# Mutations in a minibinder against Roseococcus YbeY

The binder covers an exposed β-strand of the rRNA maturation RNase YbeY from Roseococcus, together with flanking helices and loops. All structures here are computed rather than measured, and each outcome rests on a prediction model's score for the interface.

Target: MPRAEALARRAVEAALADQGATGHLTLLLTDDAEIRRLNGGFRGKEKATNVLSFPAPYGSLTLGDLALSLGVVRREAESEGRRLSAHYAHLIVHGVLHLLGHDHLVAGDAVVMERAEARIMHRLGLPNPWRTRWIDGGVVV

Starting binder (80 residues): MKLYIIEYNDDGSATLYYSVREEDEDIREGAFRFIGPDEEARDRLLSLVRADLERPPSDDAMDYIAEEMRKAGVRVERLQ

Predicted starting complex, target first:
């Protein structure tokens, strides 16, 4: 994907600005094998995944690290009928929100996070990721 | 803000991009390409970047990272 680093920087900056946050981070744009190695260390965890986040301890200058497998991102975009750049940017935004302490394990927290993601994506000029491919205008948890 | 992006390229090279913005200053950015790093060299690059994230921005951080990679036998090209 051309200019992947430029879009990543825009996505990170937009997410931090939306949340009123500052900090430092590393983004690793890697392949399936490396992300499996980073995800796994024990049996049952050695599989490719789209994004890994490694938060830093509270009080650090660093927010943490994000890692994406570009192969997984590409395959997901194709299978879901999404533009590659839009799916890529969404996963970066999603990862940054995780580093800032958001989650989606309970419905209320998921709605807050999804609204932030949609807002940030809009500022990037990209589609709302929660407007599903089969329903109009809705956010689906 | 200090942002490091490491991209592993299809040709086996790795590119380290950096972007640094301090207060109301203009963004500072640059890039190095590392030719054919093996797994150990990739781990070294990530470790060097992680260590630098714990420090305030400095003008020589990228040159230090590039030199440590050269010491590990990796050919390094400045892109910016």
């Amino acid at each position: 994907m051309p200019r992947a680093e430029a879009l990543a920087r825009r996505a990170v900056e937009a997410a931090l600005a939306d949340q009123g946050a500052t900090g430092h981070l590393t983004l690793l744009l890697t392949d399936d094998a490396e992300i499996r190695r980073l995800n796994g260390g024990f049996r049952g965890k050695e599989k490719a995944t789209n994004v890994l986040s490694f938060p830093a301890p509270y009080g650090s200058l660093t927010l943490g690290d994000l890692a994406l497998s570009l192969g997984v991102v590409r395959r997901e975009a194709e299978s879901e009928g999404r533009r590659l750049s839009a799916h890529y940017a969404h996963l970066i935004v999603h990862g940054v929100l995780h580093l800032l302490g958001h989650d989606h394990l309970v419905a209320g927290d998921a709605v807050v996070m999804e609204r932030a993601e949609a807002r940030i994506m809009h500022r990037l000029g990209l589609p709302n990721p929660w407007r599903t491919r089969w329903i109009d205008g809705g956010v689906v948890v | 803000m200090k942002l490091y992006i490491i991209e592993y390229n299809d040709d086996g090279s790795a590119t380290l991009y950096y972007s640094v913005r301090e207060e109301d200053e203009d963004i500072r950015e640059g890039a190095f390409r590392f030719i054919g790093p093996d797994e150990e060299a990739r781990d070294r690059l990530l470790s060097l970047v992680r260590a630098d994230l714990e420090r305030p921005p400095s003008d020589d951080a990228m040159d230090y990272i590039a030199e440590e990679m050269r010491k590990a036998g990796v050919r390094v090209e400045r892109l910016q």

The binder's first strand pairs with target L25, L27 and L29 through backbone hydrogen bonds. On one side, its sheet meets a target helix bearing E5, R9, V12 and E13. Elsewhere, its first helix reaches target T26, R37, S60, T62 and D65. Each variant carries one binder mutation and is compared with the incumbent, the best design so far.

## 1. K2→E

Binder K2, in the first strand, rests against target H24 and makes backbone hydrogen bonds to H24 and L25. Reversing its charge leaves the score about level, and the lysine stays. Glutamate still lies against H24, while its backbone pairs with target G23 and L25. In this background, the positive charge appears dispensable.

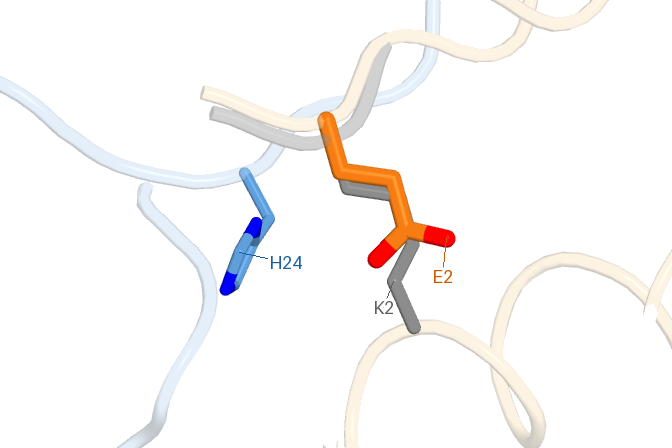
K2→E beside target H24, with the old side chain gray, the new one orange and target residues blue. The close-ups each come from a single predicted structure, whose polar contacts are dashed; a bond that most other predictions lack is treated as absent in the text.

## 2. E39→Q

In the first helix, binder E39 forms a salt bridge with target R37 but sits near the like-charged E34. The variant ties with the incumbent and is not adopted. Glutamine hydrogen-bonds to E34 and leans on R37, and binder Y8 gains contact with E34. Relief of repulsion may offset the lost salt bridge.

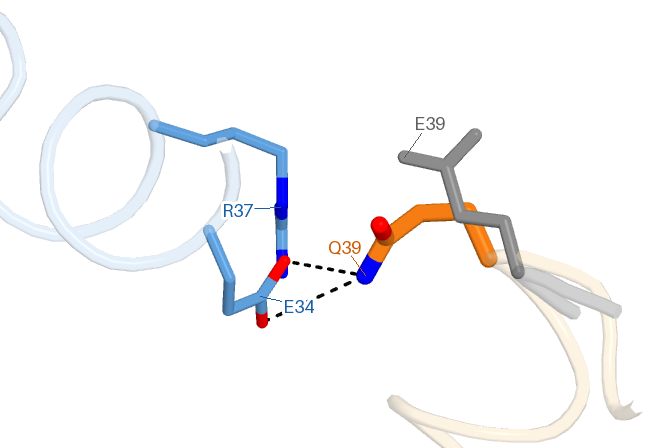
E39→Q with target E34 and R37.

## 3. I27→L

Binder I27, in a loop, only grazes target R9 and E13. Leucine is superior by the score and enters the incumbent. It settles against R9, perhaps because branching farther from the backbone suits the arginine's aliphatic stem. Backbone hydrogen bonds also appear from binder M1, K2 and L53 to target T22, G23 and H24, respectively, while the K2 bond to H24 disappears.

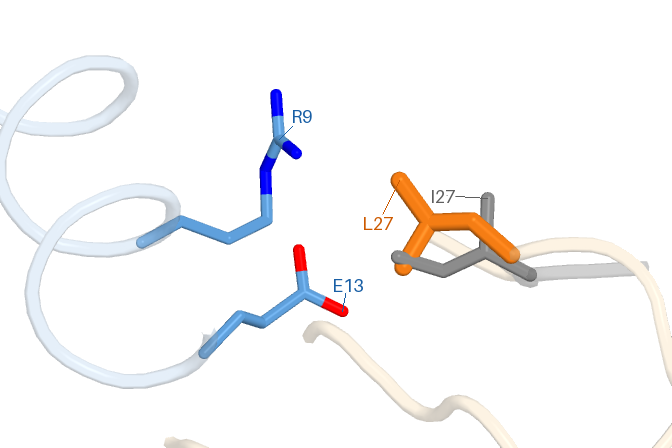
I27→L with target R9 and E13.

## 4. L3→Q

From the first strand, binder L3 nestles among target R9, V12 and L25. With glutamine, the design is far inferior. Of these contacts only V12 remains, and the backbone bonds to target T22 and G23 are lost, as is binder R21's salt bridge with target E13. A polar amide probably suits this largely hydrophobic site poorly.

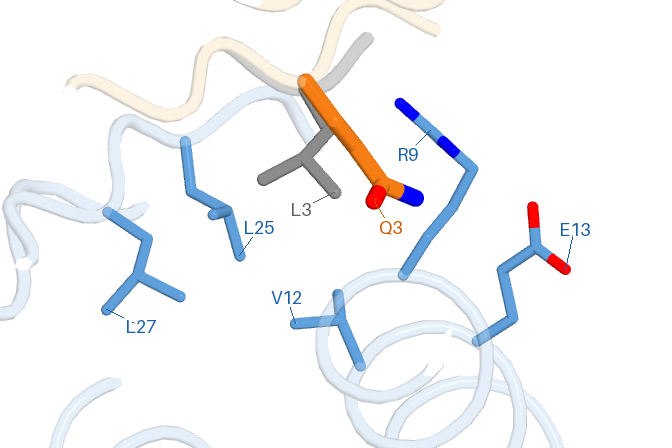
L3→Q amid target R9, V12, E13, L25 and L27.

## 5. R21→S

Binder R21, in the second strand, pairs its charge with target E13, although it also lies near target R9. By the score, the serine variant is inferior. The short side chain makes no lasting contact, and binder M1 loses its contacts with target L16 and T22. The salt bridge seems worth more than the repulsion from R9 costs.

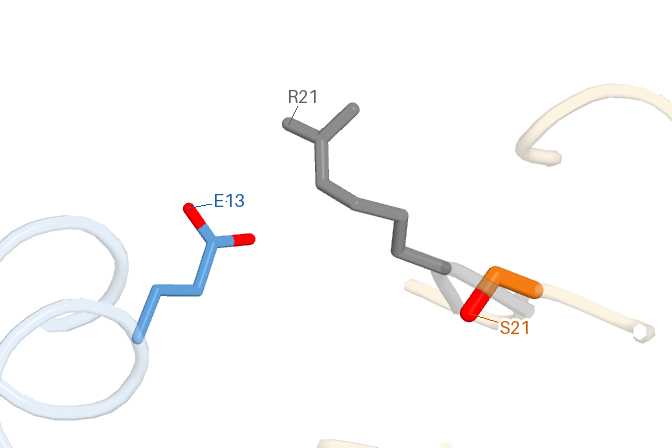
R21→S opposite target E13.

## 6. L3→V

Binder L3, which contacts target R9, V12 and L25, now becomes a smaller hydrophobic residue. The result is far inferior to the incumbent. Valine only brushes V12 and L25, and backbone bonds to target T22, G23 and H24 from binder M1, K2 and L53 disappear. Together with glutamine, this suggests that the site needs both nonpolar character and leucine's reach.

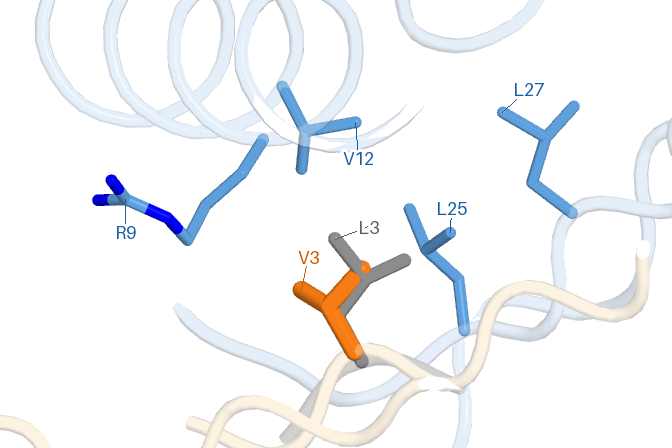
L3→V amid target R9, V12, L25 and L27.

## 7. R21→E

This mutation reverses the charge of binder R21, the salt-bridge partner of target E13. It proves inferior, so arginine remains. Glutamate places a negative charge beside E13, and the same three backbone bonds are lost as with L3→V. Both replacements at this position remove the salt bridge, the likeliest shared cause of their decline.

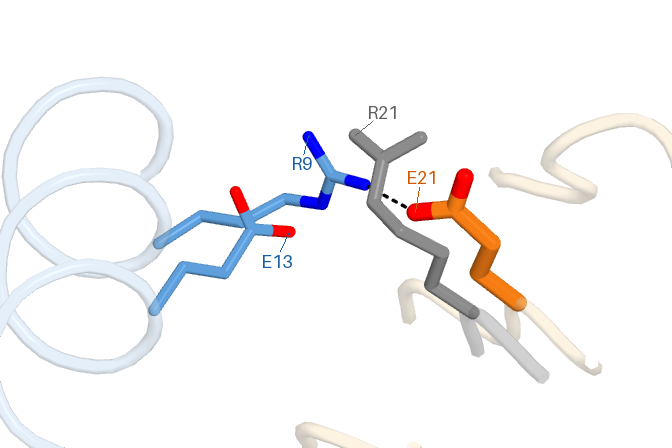
R21→E near target R9 and E13.

## 8. E7→Q

Binder E7 lies against target L29, toward the end of the first strand. The glutamine variant is superior by the score and becomes the incumbent, retaining I27→L. Glutamine touches the same leucine, so the contacts do not explain the gain. A neutral amide may be easier than a carboxylate to accommodate beside a hydrophobic side chain.

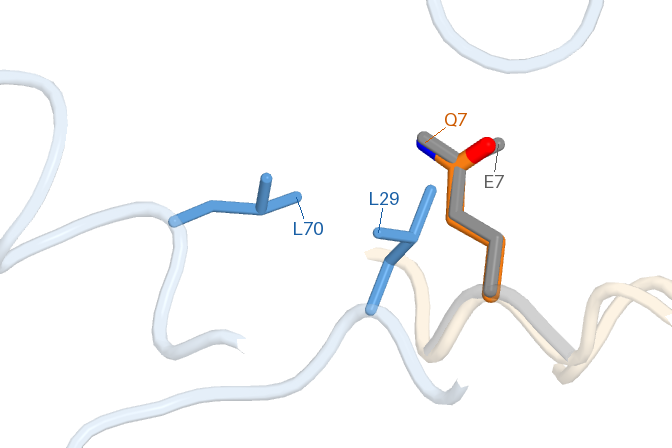
E7→Q near target L29 and L70.

## 9. L27→H

Binder L27, the loop residue resting on target R9, becomes histidine. The score marks this variant as inferior, and leucine is kept. Histidine finds no stable partner, and the backbone bonds from binder K2 to target G23 and binder L53 to target H24 vanish. Of the three residues tried here, only leucine fits closely against R9, which may explain its advantage.

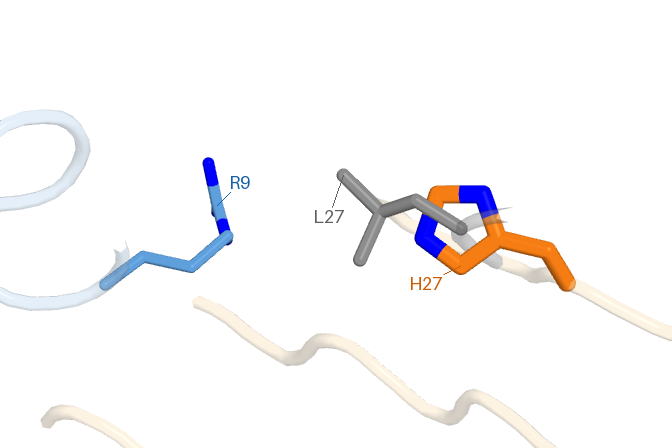
L27→H beside target R9.

## 10. Y17→F

In the second strand, binder Y17 lies against target E5. Removing its hydroxyl makes little difference to the score, and the incumbent stands. Phenylalanine keeps the contact, suggesting that the hydroxyl contributes little.

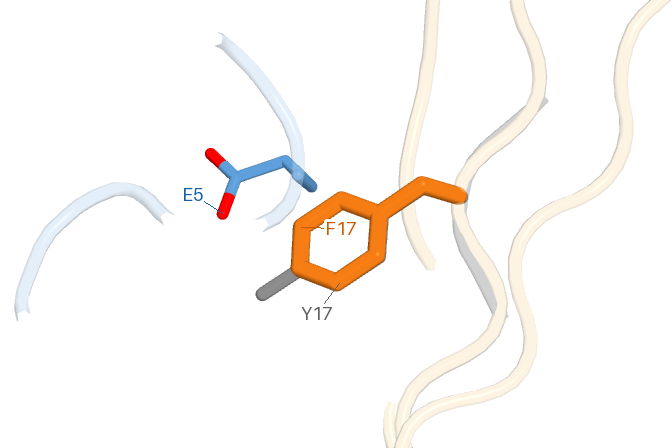
Y17→F beside target E5.

## 11. K2→E

The charge reversal at binder K2 recurs, now alongside I27→L and E7→Q. Here the lysine touches target H24, and its backbone pairs with target G23 and L25. This time the variant is far inferior. Glutamate preserves these contacts and adds a hydrogen bond to H24; binder P57 also meets H24, while binder E54 loses its bond to target T62. These shifts do not readily explain so large a drop, but the contrast with the first variant warns that tolerance may depend on the surrounding sequence.

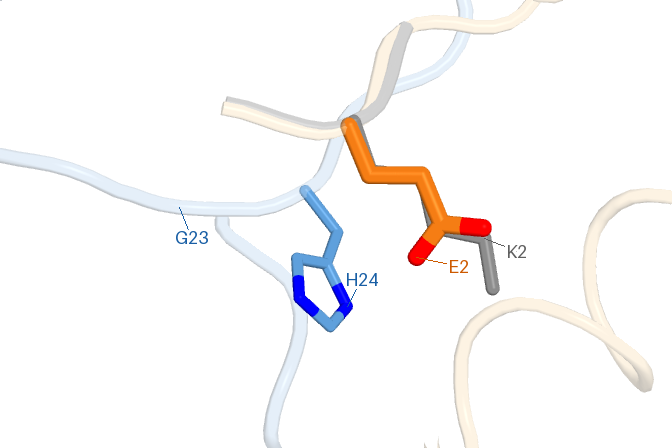
K2→E with target G23 and H24.

## 12. E54→Q

Binder E54, in the first helix, hydrogen-bonds to target S60, T62 and the backbone of L61. Glutamine is comparable by the score and is not carried forward. It makes only glancing contact with all three, so these bonds, perhaps competing with water, appear to add little.

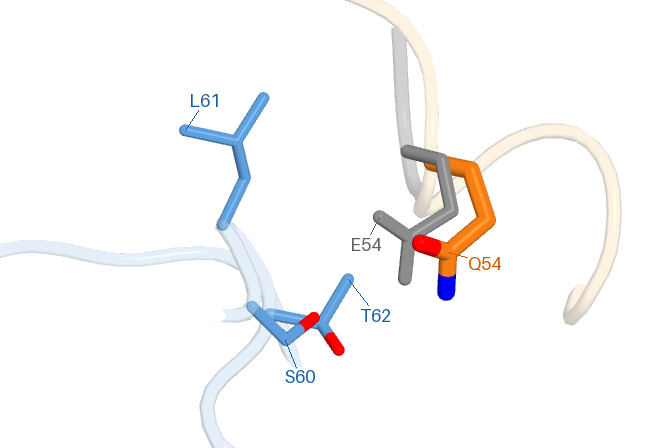
E54→Q with target S60, L61 and T62.

## 13. S19→A

Binder S19 touches target R9 from the second strand. Alanine is neither superior nor inferior, and serine stays. The R9 contact persists, apparently without needing a hydroxyl.

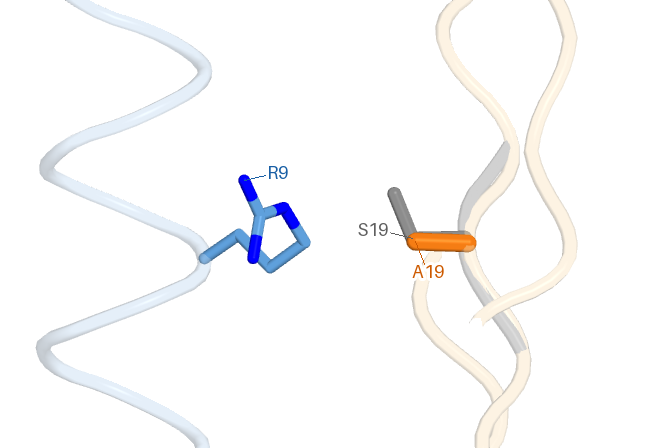
S19→A beside target R9.

## 14. A72→M

Binder A72, in the second helix, has no persistent contact with the target. The score is essentially unchanged with methionine, leaving the incumbent in place. The longer side chain also makes no contact, consistent with a position outside the interface.

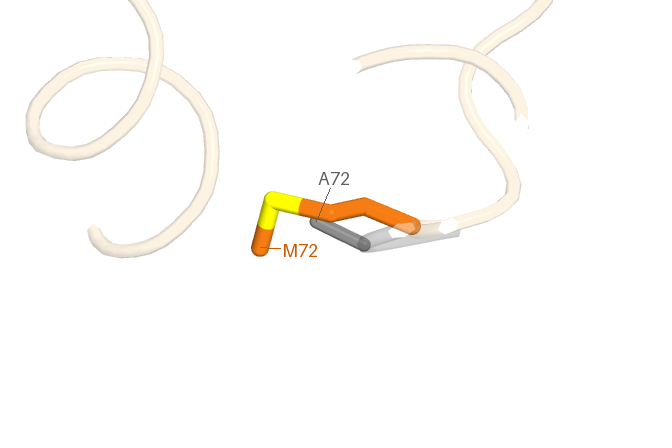
A72→M, with no target residue close enough to be drawn.

## 15. M1→H

At the start of the first strand, binder M1 lies against target E13 and L16. Histidine makes the design far inferior by the score. It retains E13 but loses L16, and the backbone bonds from binder K2 to target G23 and binder L53 to target H24 are lost too. A rigid, polar ring probably cannot replace methionine's flexible, nonpolar reach toward L16.

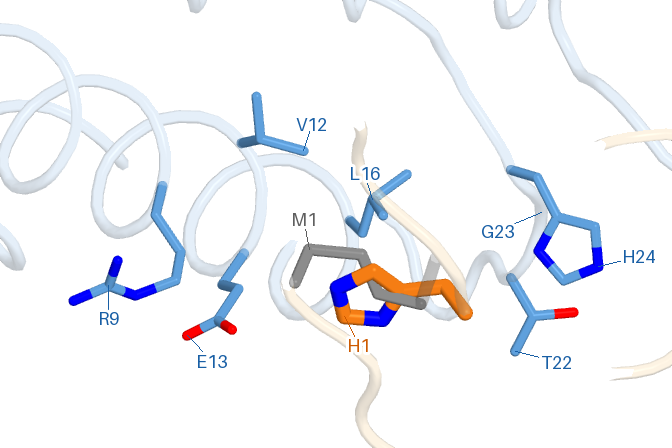
M1→H among target R9, V12, E13, L16, T22, G23 and H24.

## 16. Y17→W

Binder Y17, which contacts target E5, receives a larger ring. The variant scores about the same, and tyrosine is retained. Tryptophan also rests on E5, so the position seems to accept all three aromatic residues tried.

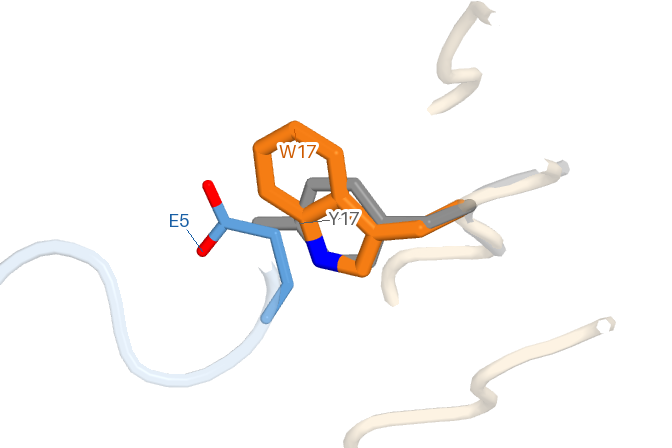
Y17→W beside target E5.

## 17. V49→I

From the first helix, binder V49 presses against target T26. One extra carbon yields an inferior variant, which is set aside. Isoleucine makes only marginal contact with T26, while binder I6 now touches that residue. The larger side chain may disturb a close fit.

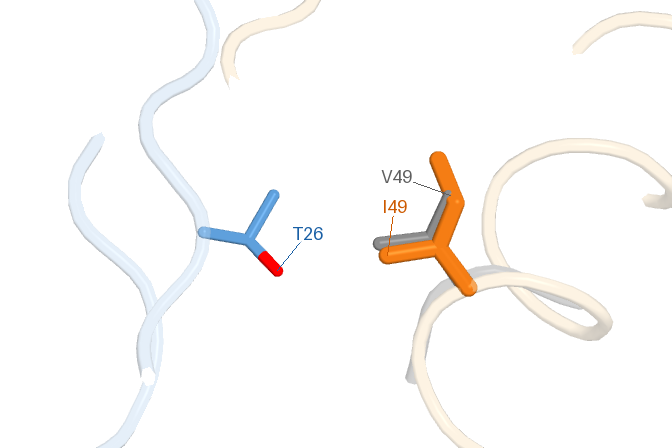
V49→I beside target T26.

## The final design and what the target favors

The best design is the eighth variant, which combines I27→L and E7→Q. It is far superior to the starting binder by the score, and its interface is predicted with confidence.

Final binder: MKLYIIQYNDDGSATLYYSVREEDEDLREGAFRFIGPDEEARDRLLSLVRADLERPPSDDAMDYIAEEMRKAGVRVERLQ

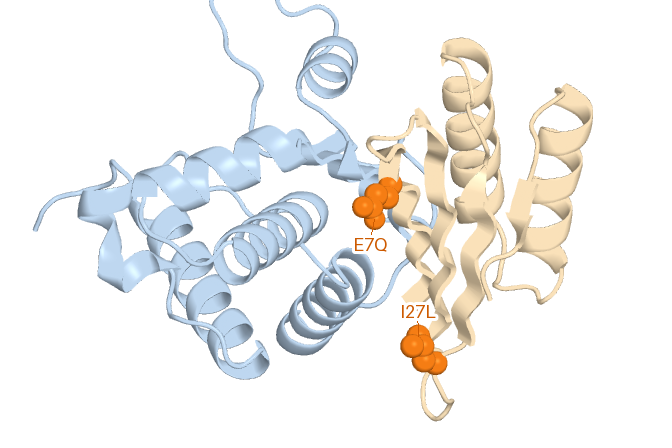
The final complex, with the target pale blue, the binder pale orange and the side chains changed by I27→L and E7→Q shown as orange spheres.

The predictions favor a binder whose first strand extends the target's sheet, with the backbones of binder K2, Y4, I6 and Y8 pairing along target G23, L25, L27 and L29. Binder I5, I6 and Y8 add side-chain packing, although these positions were not varied.

Nonpolar side chains of the appropriate shape appear central to predicted binding. The binder does best with methionine at position 1 to reach target L16, leucine at 3 against target R9, V12 and L25, leucine at 27 on target R9, and valine at 49 on target T26. Among its polar residues, the predictions favor arginine at 21 opposite target E13 and neutral glutamine at 7 beside target L29. Binder positions 17, 19, 39, 54 and 72 tolerate the substitutions tried.

The predictions argue against polar replacements at binder positions 1, 3 and 27, a shorter side chain at 3, isoleucine at 49, and loss of the salt bridge at 21. They also disfavor glutamate at binder position 2 once L27 and Q7 are in place.